# Reading a nanobody interface on an HxlR-type helix-turn-helix protein

The starting design is a 113-residue nanobody whose three binding loops, CDR1, CDR2 and CDR3, all meet its target, an HTH hxlR-type domain-containing protein from Bacillales. Every structure and binding outcome here is a prediction from modeled complexes, not a measurement.

Target sequence: MIELKKADLSCPFTAAQKVLSGKWSFMIIFHLKDGPIRFNELLRKFDGLTHASLTKQLKQLESFQIIHREVYNQVPPKVEYSLTDLGKKLYPMINVLTEWGSEYIENCKIN

Starting nanobody: QVQLQESGGGLVQAGGSLRLSCAASGNSALDDLMGWYRQAPGKEREFVAAIVSDGTAFYADSVKGRFTISRDNAKNTVYLQMNSLKPEDTAVYYCASDDGDYWGQGTQVTVSS

Residues are numbered sequentially along each chain, not by an antibody scheme. The binder's Leu33, Phe47, Ala50 and Phe58 gather around Pro77 in a target loop. In CDR1, Asp31 hydrogen-bonds to the target's Asn40 and His51, while Asp32 pairs with its Arg69. In CDR3, Asp99 and Asp101 form salt bridges with the target's Arg38 and Arg44, respectively.

Each trial mutates the parent sequence, meaning the best design so far, and is judged against it.

## Contacts around the target's Pro77, Arg44 and His51

What does Ala50→Phe do in CDR2?

Result: Predicted affinity falls, and the mutation is dropped. Ala50 rests against the target's Pro77, but the phenylalanine variant cannot be docked with confidence. The ring may be too bulky for this spot.

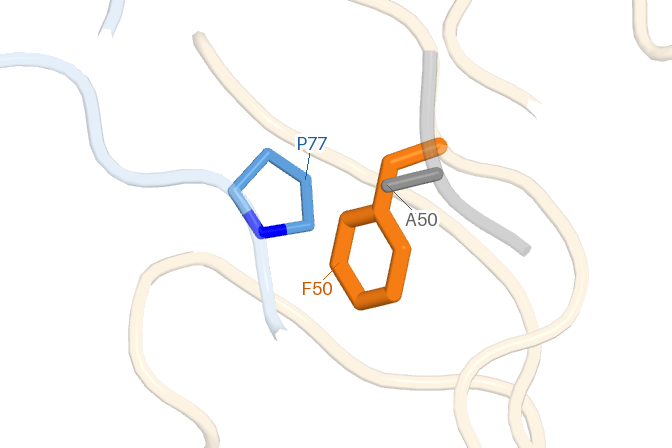
Ala50→Phe beside the target's Pro77, with the old side chain gray, the new one orange and target residues blue. In every panel, a dashed line is a polar contact in that particular model; the text follows the consensus of the predictions, so the two can differ.

How does Asp101→Ala in CDR3 compare?

Result: Predicted affinity rises, and Ala101 enters the parent sequence. The salt bridge to the target's Arg44 is gone, but alanine packs against its Asn40, which also gains a hydrogen bond to the backbone of the binder's Asp98. An exposed salt bridge may be worth less than a closer fit.

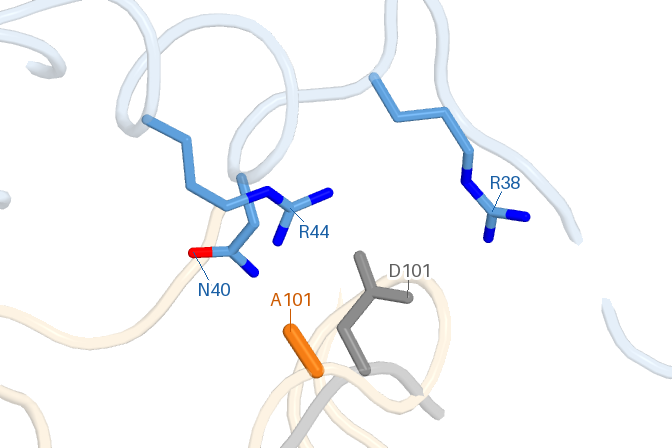
Asp101→Ala with the target's Arg38, Asn40 and Arg44.

What happens with Ala29→Gly in CDR1?

Result: Predicted affinity is higher, so Gly29 is carried forward. Alanine lies against the target's Ala52, whereas glycine makes a backbone hydrogen bond to its His51. The binder's Asp32 shifts its packing from the target's Arg69 to Phe39, and the backbone bond of Asp98 moves from Asn40 to Arg38. Glycine's flexibility probably lets the loop settle differently.

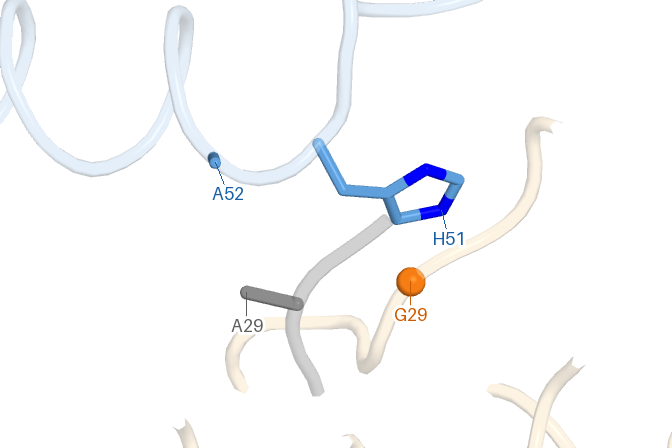
Ala29→Gly with the target's His51 and Ala52.

What about Leu33→Arg, further along CDR1?

Result: Predicted affinity falls sharply, and leucine stays. Leu33 packs against the target's Pro77 and Lys78. Arginine still touches Pro77 and bonds to its backbone, but brings a positive charge close to the target's Arg38, a likely source of repulsion. The binder's Gly29 and Asp99 also lose their hydrogen bonds.

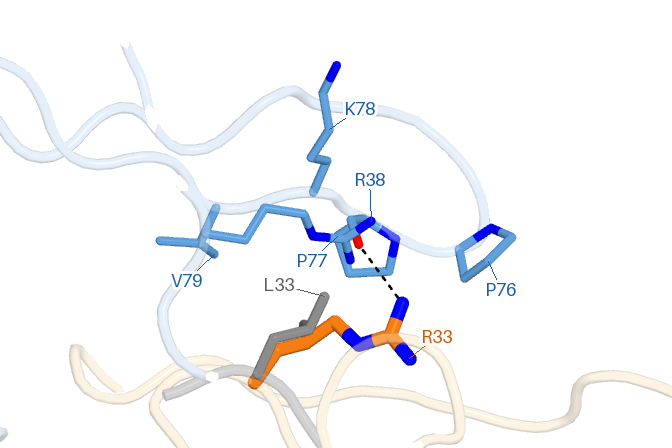
Leu33→Arg with the target's Arg38, Pro77, Lys78 and Val79.

How does Ser97→Thr fare in CDR3?

Result: Predicted affinity is lower, so serine remains. Both residues only graze the target's Asn40, and the contacts do not explain the difference.

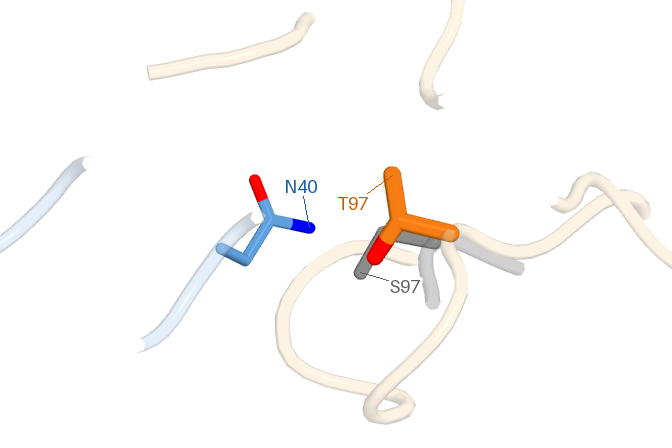
Ser97→Thr beside the target's Asn40.

## CDR1 beside the His51 helix

What does the binder's Gly29→Thr do?

Result: Predicted affinity falls, and threonine is not kept. The backbone bond to the target's His51 gives way to faint contact with His51 and Thr55. Despite some new packing elsewhere, the binder's Asp31 and Asp32 leave the target's Phe39, and its Asp54 loses a salt bridge to Arg69. The branched side chain seems to displace the loop.

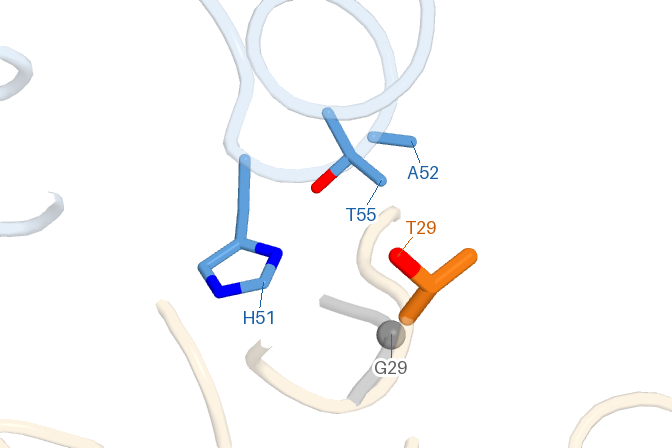
Gly29→Thr with the target's His51, Ala52 and Thr55, the parent binder overlaid on the new pose.

And Gly29→Ser?

Result: Predicted affinity is lower, leaving glycine in place. Serine hydrogen-bonds to the target's His51, yet the binder's Asp31 and Asp32 again come away from the target's Phe39. A bond to His51 is apparently not enough, and the shape of the loop may matter more.

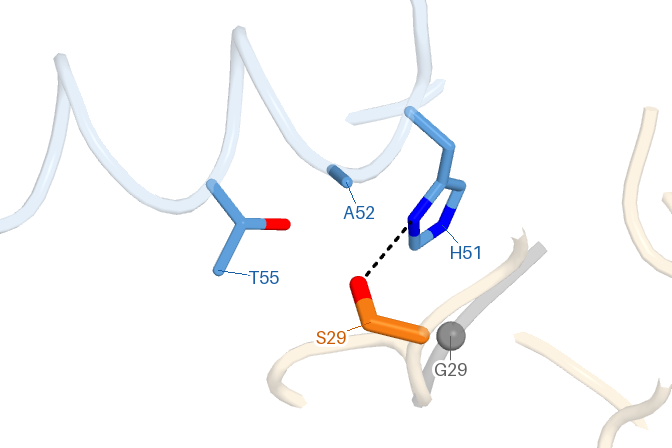
Gly29→Ser with the target's His51, Ala52 and Thr55, the parent binder overlaid on the new pose.

What about Gly29→Pro?

Result: Predicted affinity falls, and the parent sequence stands. Proline, which has no backbone NH to donate, loses the bond to the target's His51 and merely brushes it. The same packing on the target's Phe39 disappears, suggesting that this turn works best without a side chain.

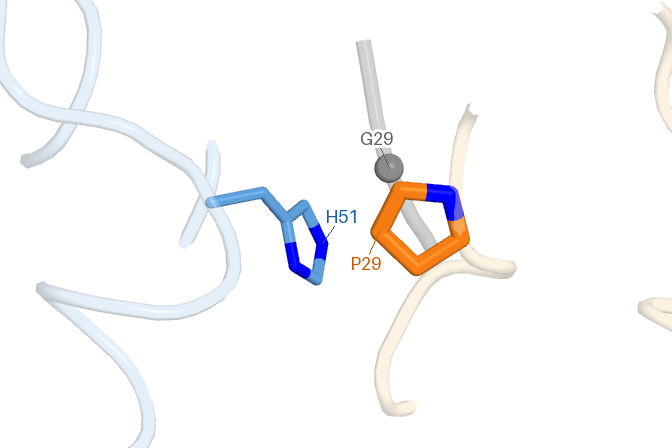
Gly29→Pro beside the target's His51.

What does the neighboring Ser28→Ile do?

Result: Predicted affinity is about the same, and the mutation is not adopted. Isoleucine packs against the target's His51, which serine hardly reaches. Meanwhile, the binder's Asp98 and Asp99 lose hydrogen bonds to the target's Arg38 and Asn40, so gains and losses may cancel.

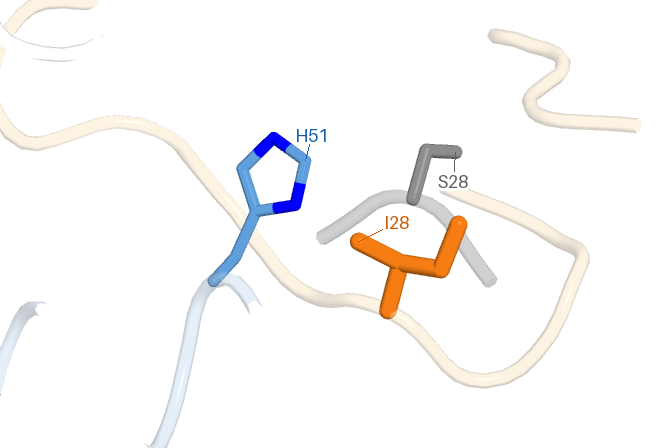
Ser28→Ile beside the target's His51.

## The three loops along the target's helices

How does Tyr102→Trp fare at the end of CDR3?

Result: Predicted affinity is lower, so tyrosine stays. Either ring makes only glancing contact with the target's Asn40, and the contacts offer no clear reason for the decline.

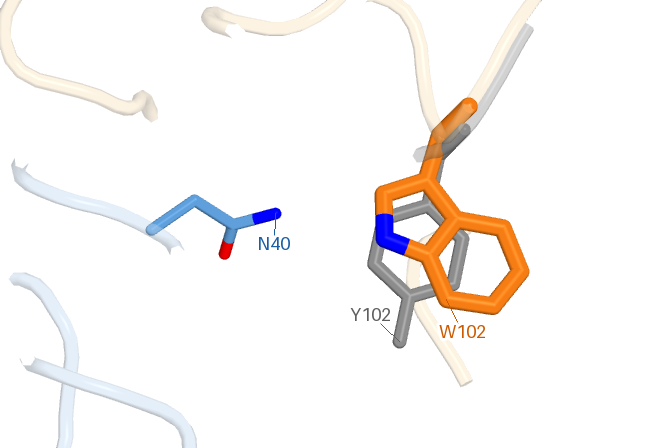
Tyr102→Trp beside the target's Asn40.

What happens with Ser53→Leu in CDR2?

Result: Predicted affinity is essentially unchanged, and serine remains. Ser53 only skims the target's Arg69, while leucine reaches Thr55 and Lys59 on a target helix. The binder's Gly29 loses its bond to the target's His51, perhaps offsetting the new packing.

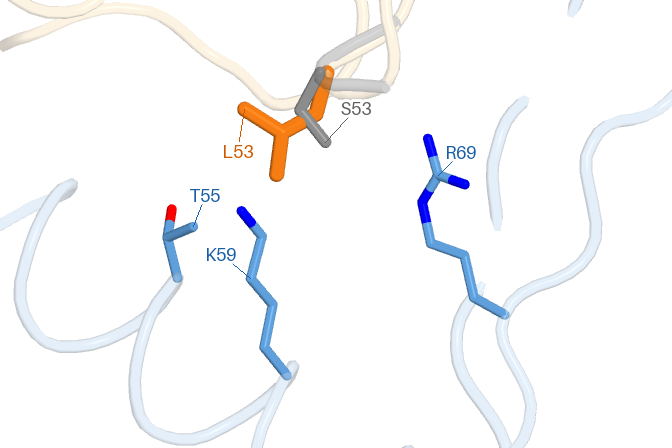
Ser53→Leu with the target's Thr55, Lys59 and Arg69.

What does Asp99→Glu do in CDR3?

Result: Predicted affinity falls, and aspartate is retained. In this parent sequence, Asp99 packs against and hydrogen-bonds to the target's Asn40 while pairing with its Arg44. The longer glutamate pairs with Arg38 instead, and the binder's Asp98 loses its backbone bond to that arginine. With the charge unchanged, reach is the likely difference.

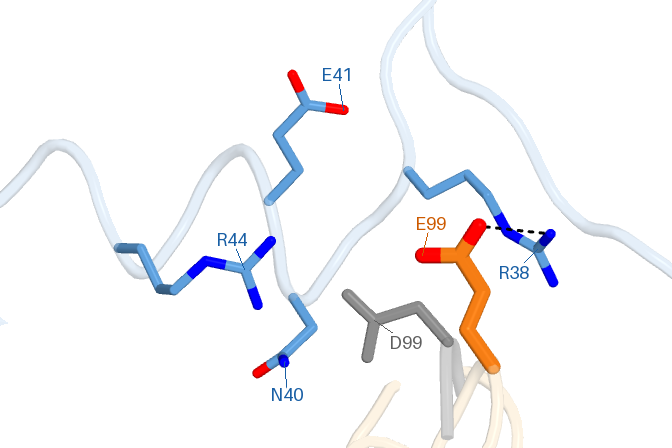
Asp99→Glu with the target's Arg38, Asn40, Glu41 and Arg44.

What about Ser28→Pro in CDR1?

Result: Predicted affinity is far lower, and proline is discarded. Serine has little contact with the target's His51 to lose, yet the variant has no reliable modeled pose. Since isoleucine is tolerated here, proline's constrained backbone is a plausible cause.

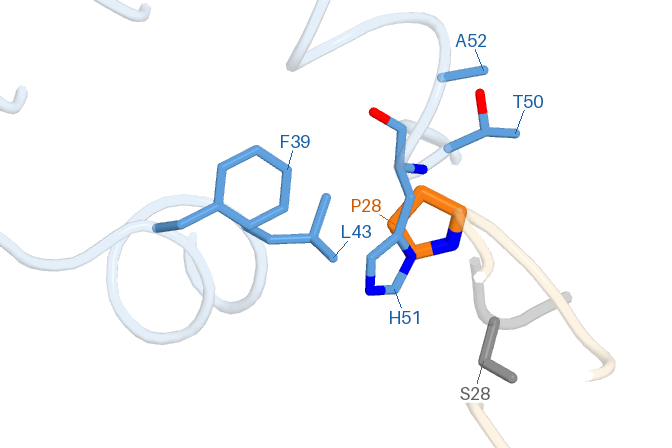
Ser28→Pro laid onto the parent's pose, with the target's Phe39, His51 and Ala52.

How does Ser53→Trp compare in CDR2?

Result: Predicted affinity rises, and Trp53 joins the parent sequence. Where serine barely meets the target's Arg69, tryptophan lies across Thr55, Leu58 and Lys59 on the helix and Arg69 and Tyr81 on the strands. Its broad ring appears to fill a space that leucine only partly covers. CDR3 also adjusts, with Asp99 leaving the target's Asn40 as Asp98 and Ala101 engage it.

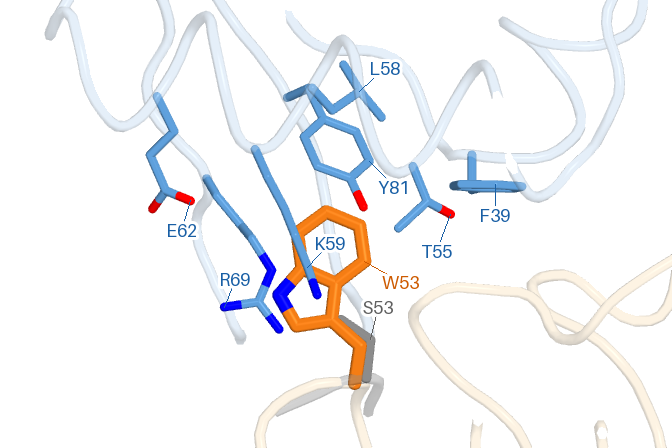
Ser53→Trp with the target's Thr55, Leu58, Lys59, Arg69 and Tyr81.

## CDR1 and CDR3 around Phe39 and Pro77

What does the binder's Gly29→Pro do with Trp53 in place?

Result: Predicted affinity falls steeply, so glycine stays. In this parent sequence Gly29 only grazes the target's His51, while proline packs against both His51 and Ala52. The added contact does not account for the outcome, which again suggests that the loop needs glycine's backbone freedom.

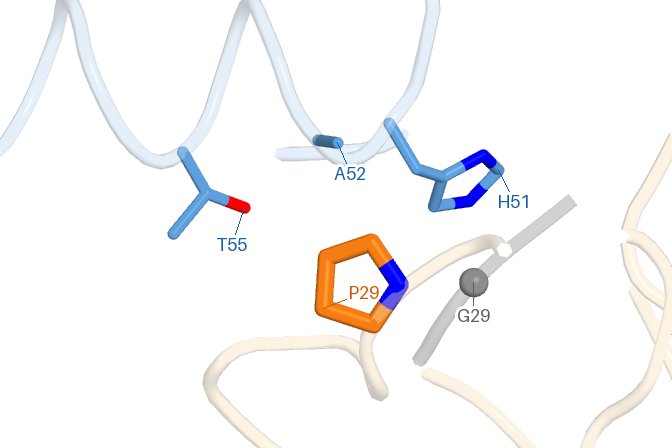
Gly29→Pro with the target's His51, Ala52 and Thr55.

What happens with Asp31→Ser in CDR1?

Result: Predicted affinity is higher, and Ser31 is carried forward. Serine keeps the packing on the target's Phe39 and the hydrogen bond to its Asn40, giving up the bond to His51. The binder's Tyr37 now meets the target's Pro76, the backbone of Ser97 bonds to Asn40, and that of Asp98 returns to Arg38. A smaller, neutral residue may be easier to bury here and leave CDR3 room to settle.

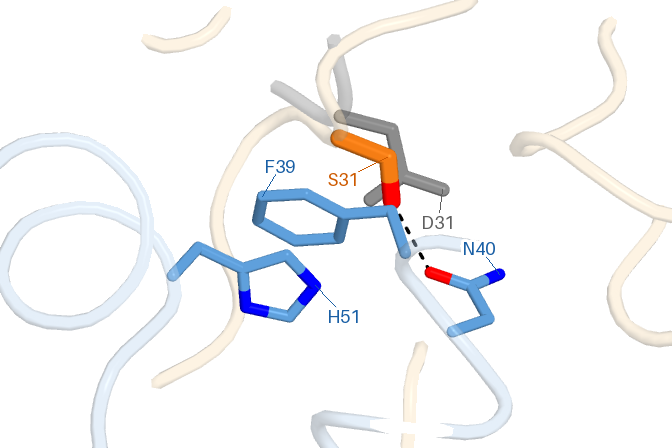
Asp31→Ser with the target's Phe39, Asn40 and His51.

How does Leu33→Phe fare in CDR1?

Result: Predicted affinity is lower, and leucine is kept. Leu33 now packs only against the target's Pro77, whereas phenylalanine also reaches Lys78 and Val79. The contacts alone do not explain the loss, though a rigid ring may fit this space less comfortably.

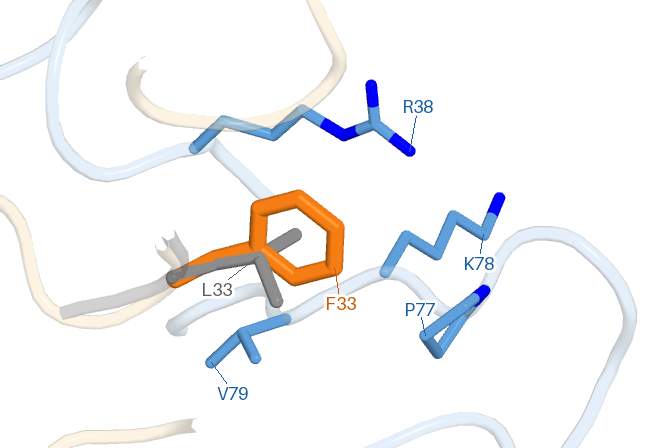
Leu33→Phe with the target's Arg38, Pro77, Lys78 and Val79.

What does Asp98→Leu do in CDR3?

Result: Predicted affinity falls a long way, and aspartate remains. Asp98 forms a salt bridge with the target's Arg38 and hydrogen-bonds to the backbone of its Phe39 and Asn40. Leucine keeps only the bond from its own backbone to Arg38, and the binder's Asp99 loses the target's Arg44. The carboxylate probably anchors CDR3 at the start of the helix, where exposed backbone NH groups welcome a negative charge.

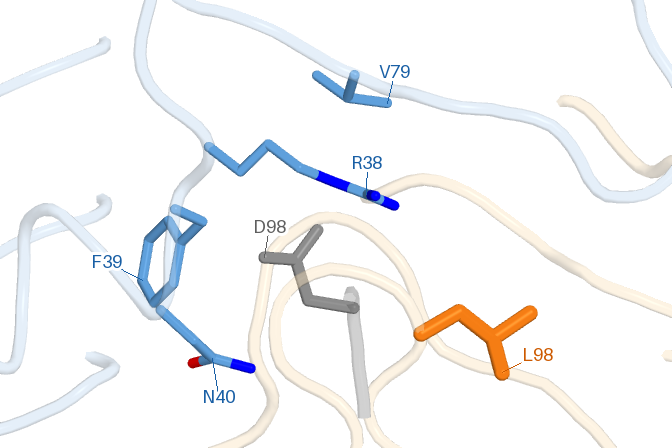
Asp98→Leu with the target's Arg38, Phe39, Asn40 and Val79.

What about Leu33→Ile in CDR1?

Result: Predicted affinity holds about level, so the parent sequence is unchanged. Isoleucine keeps leucine's contact with the target's Pro77 and adds Val79, which the binder's Asp32 now touches too. Either aliphatic side chain seems to suit the site.

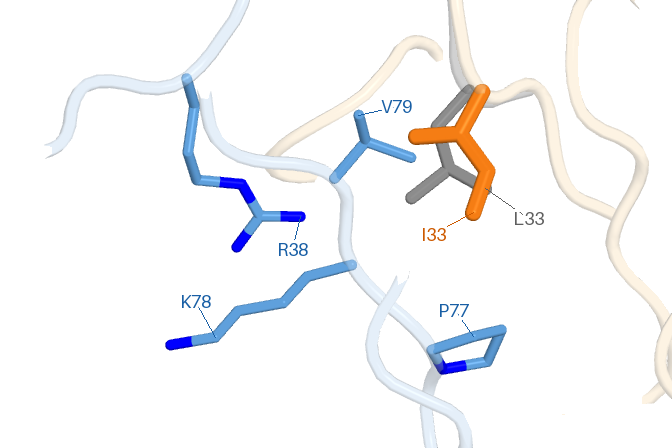
Leu33→Ile with the target's Arg38, Pro77, Lys78 and Val79.

## The interface as a whole

The best design overall is Ala29→Gly + Asp31→Ser + Ser53→Trp + Asp101→Ala. Its predicted affinity is far higher than that of the starting design, and its interface is modeled with confidence.

Final nanobody: QVQLQESGGGLVQAGGSLRLSCAASGNSGLSDLMGWYRQAPGKEREFVAAIVWDGTAFYADSVKGRFTISRDNAKNTVYLQMNSLKPEDTAVYYCASDDGAYWGQGTQVTVSS

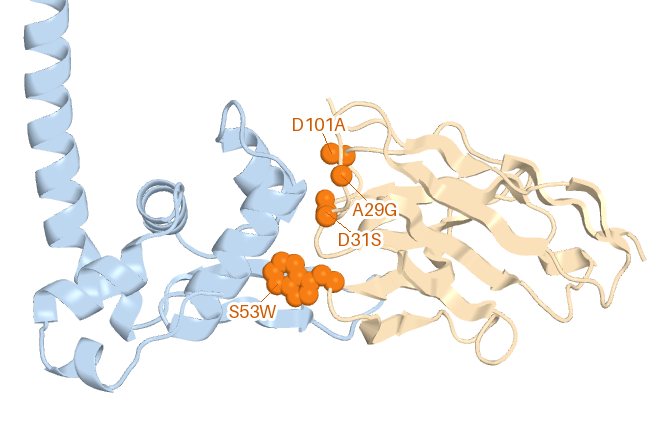
The final complex, with the target pale blue, the binder pale orange and side chains that differ from the start as orange spheres.

## What this target wants from a binder

The predictions favor a short acidic anchor at the target's Arg38, Phe39 and Asn40. The binder's Asp98 supplies it, while Asp99 pairs with the target's Arg44 and fares better than glutamate. Not every acid helps, since serine at binder position 31 and alanine at 101 are preferred to aspartate.

They also favor a large aromatic residue at binder position 53, spanning the target's Leu58 helix and its Arg69 and Tyr81. The binder's Asp32 bonds to those same strand residues, though it is never varied. Beside the target's His51, binder position 29 does best as glycine.

Around the target's Pro77, the models favor modest nonpolar side chains: alanine at binder position 50 and leucine or isoleucine at 33. The untested Tyr37, Phe47 and Phe58 of the binder complete the packing on that loop.

The predictions argue against phenylalanine at binder positions 33 and 50, a positive charge near the target's Arg38, proline at binder positions 28 and 29, and a hydrophobic replacement for Asp98. Enlarging the binder's Ser97 to threonine or Tyr102 to tryptophan also lowers predicted affinity, for reasons the contacts leave open.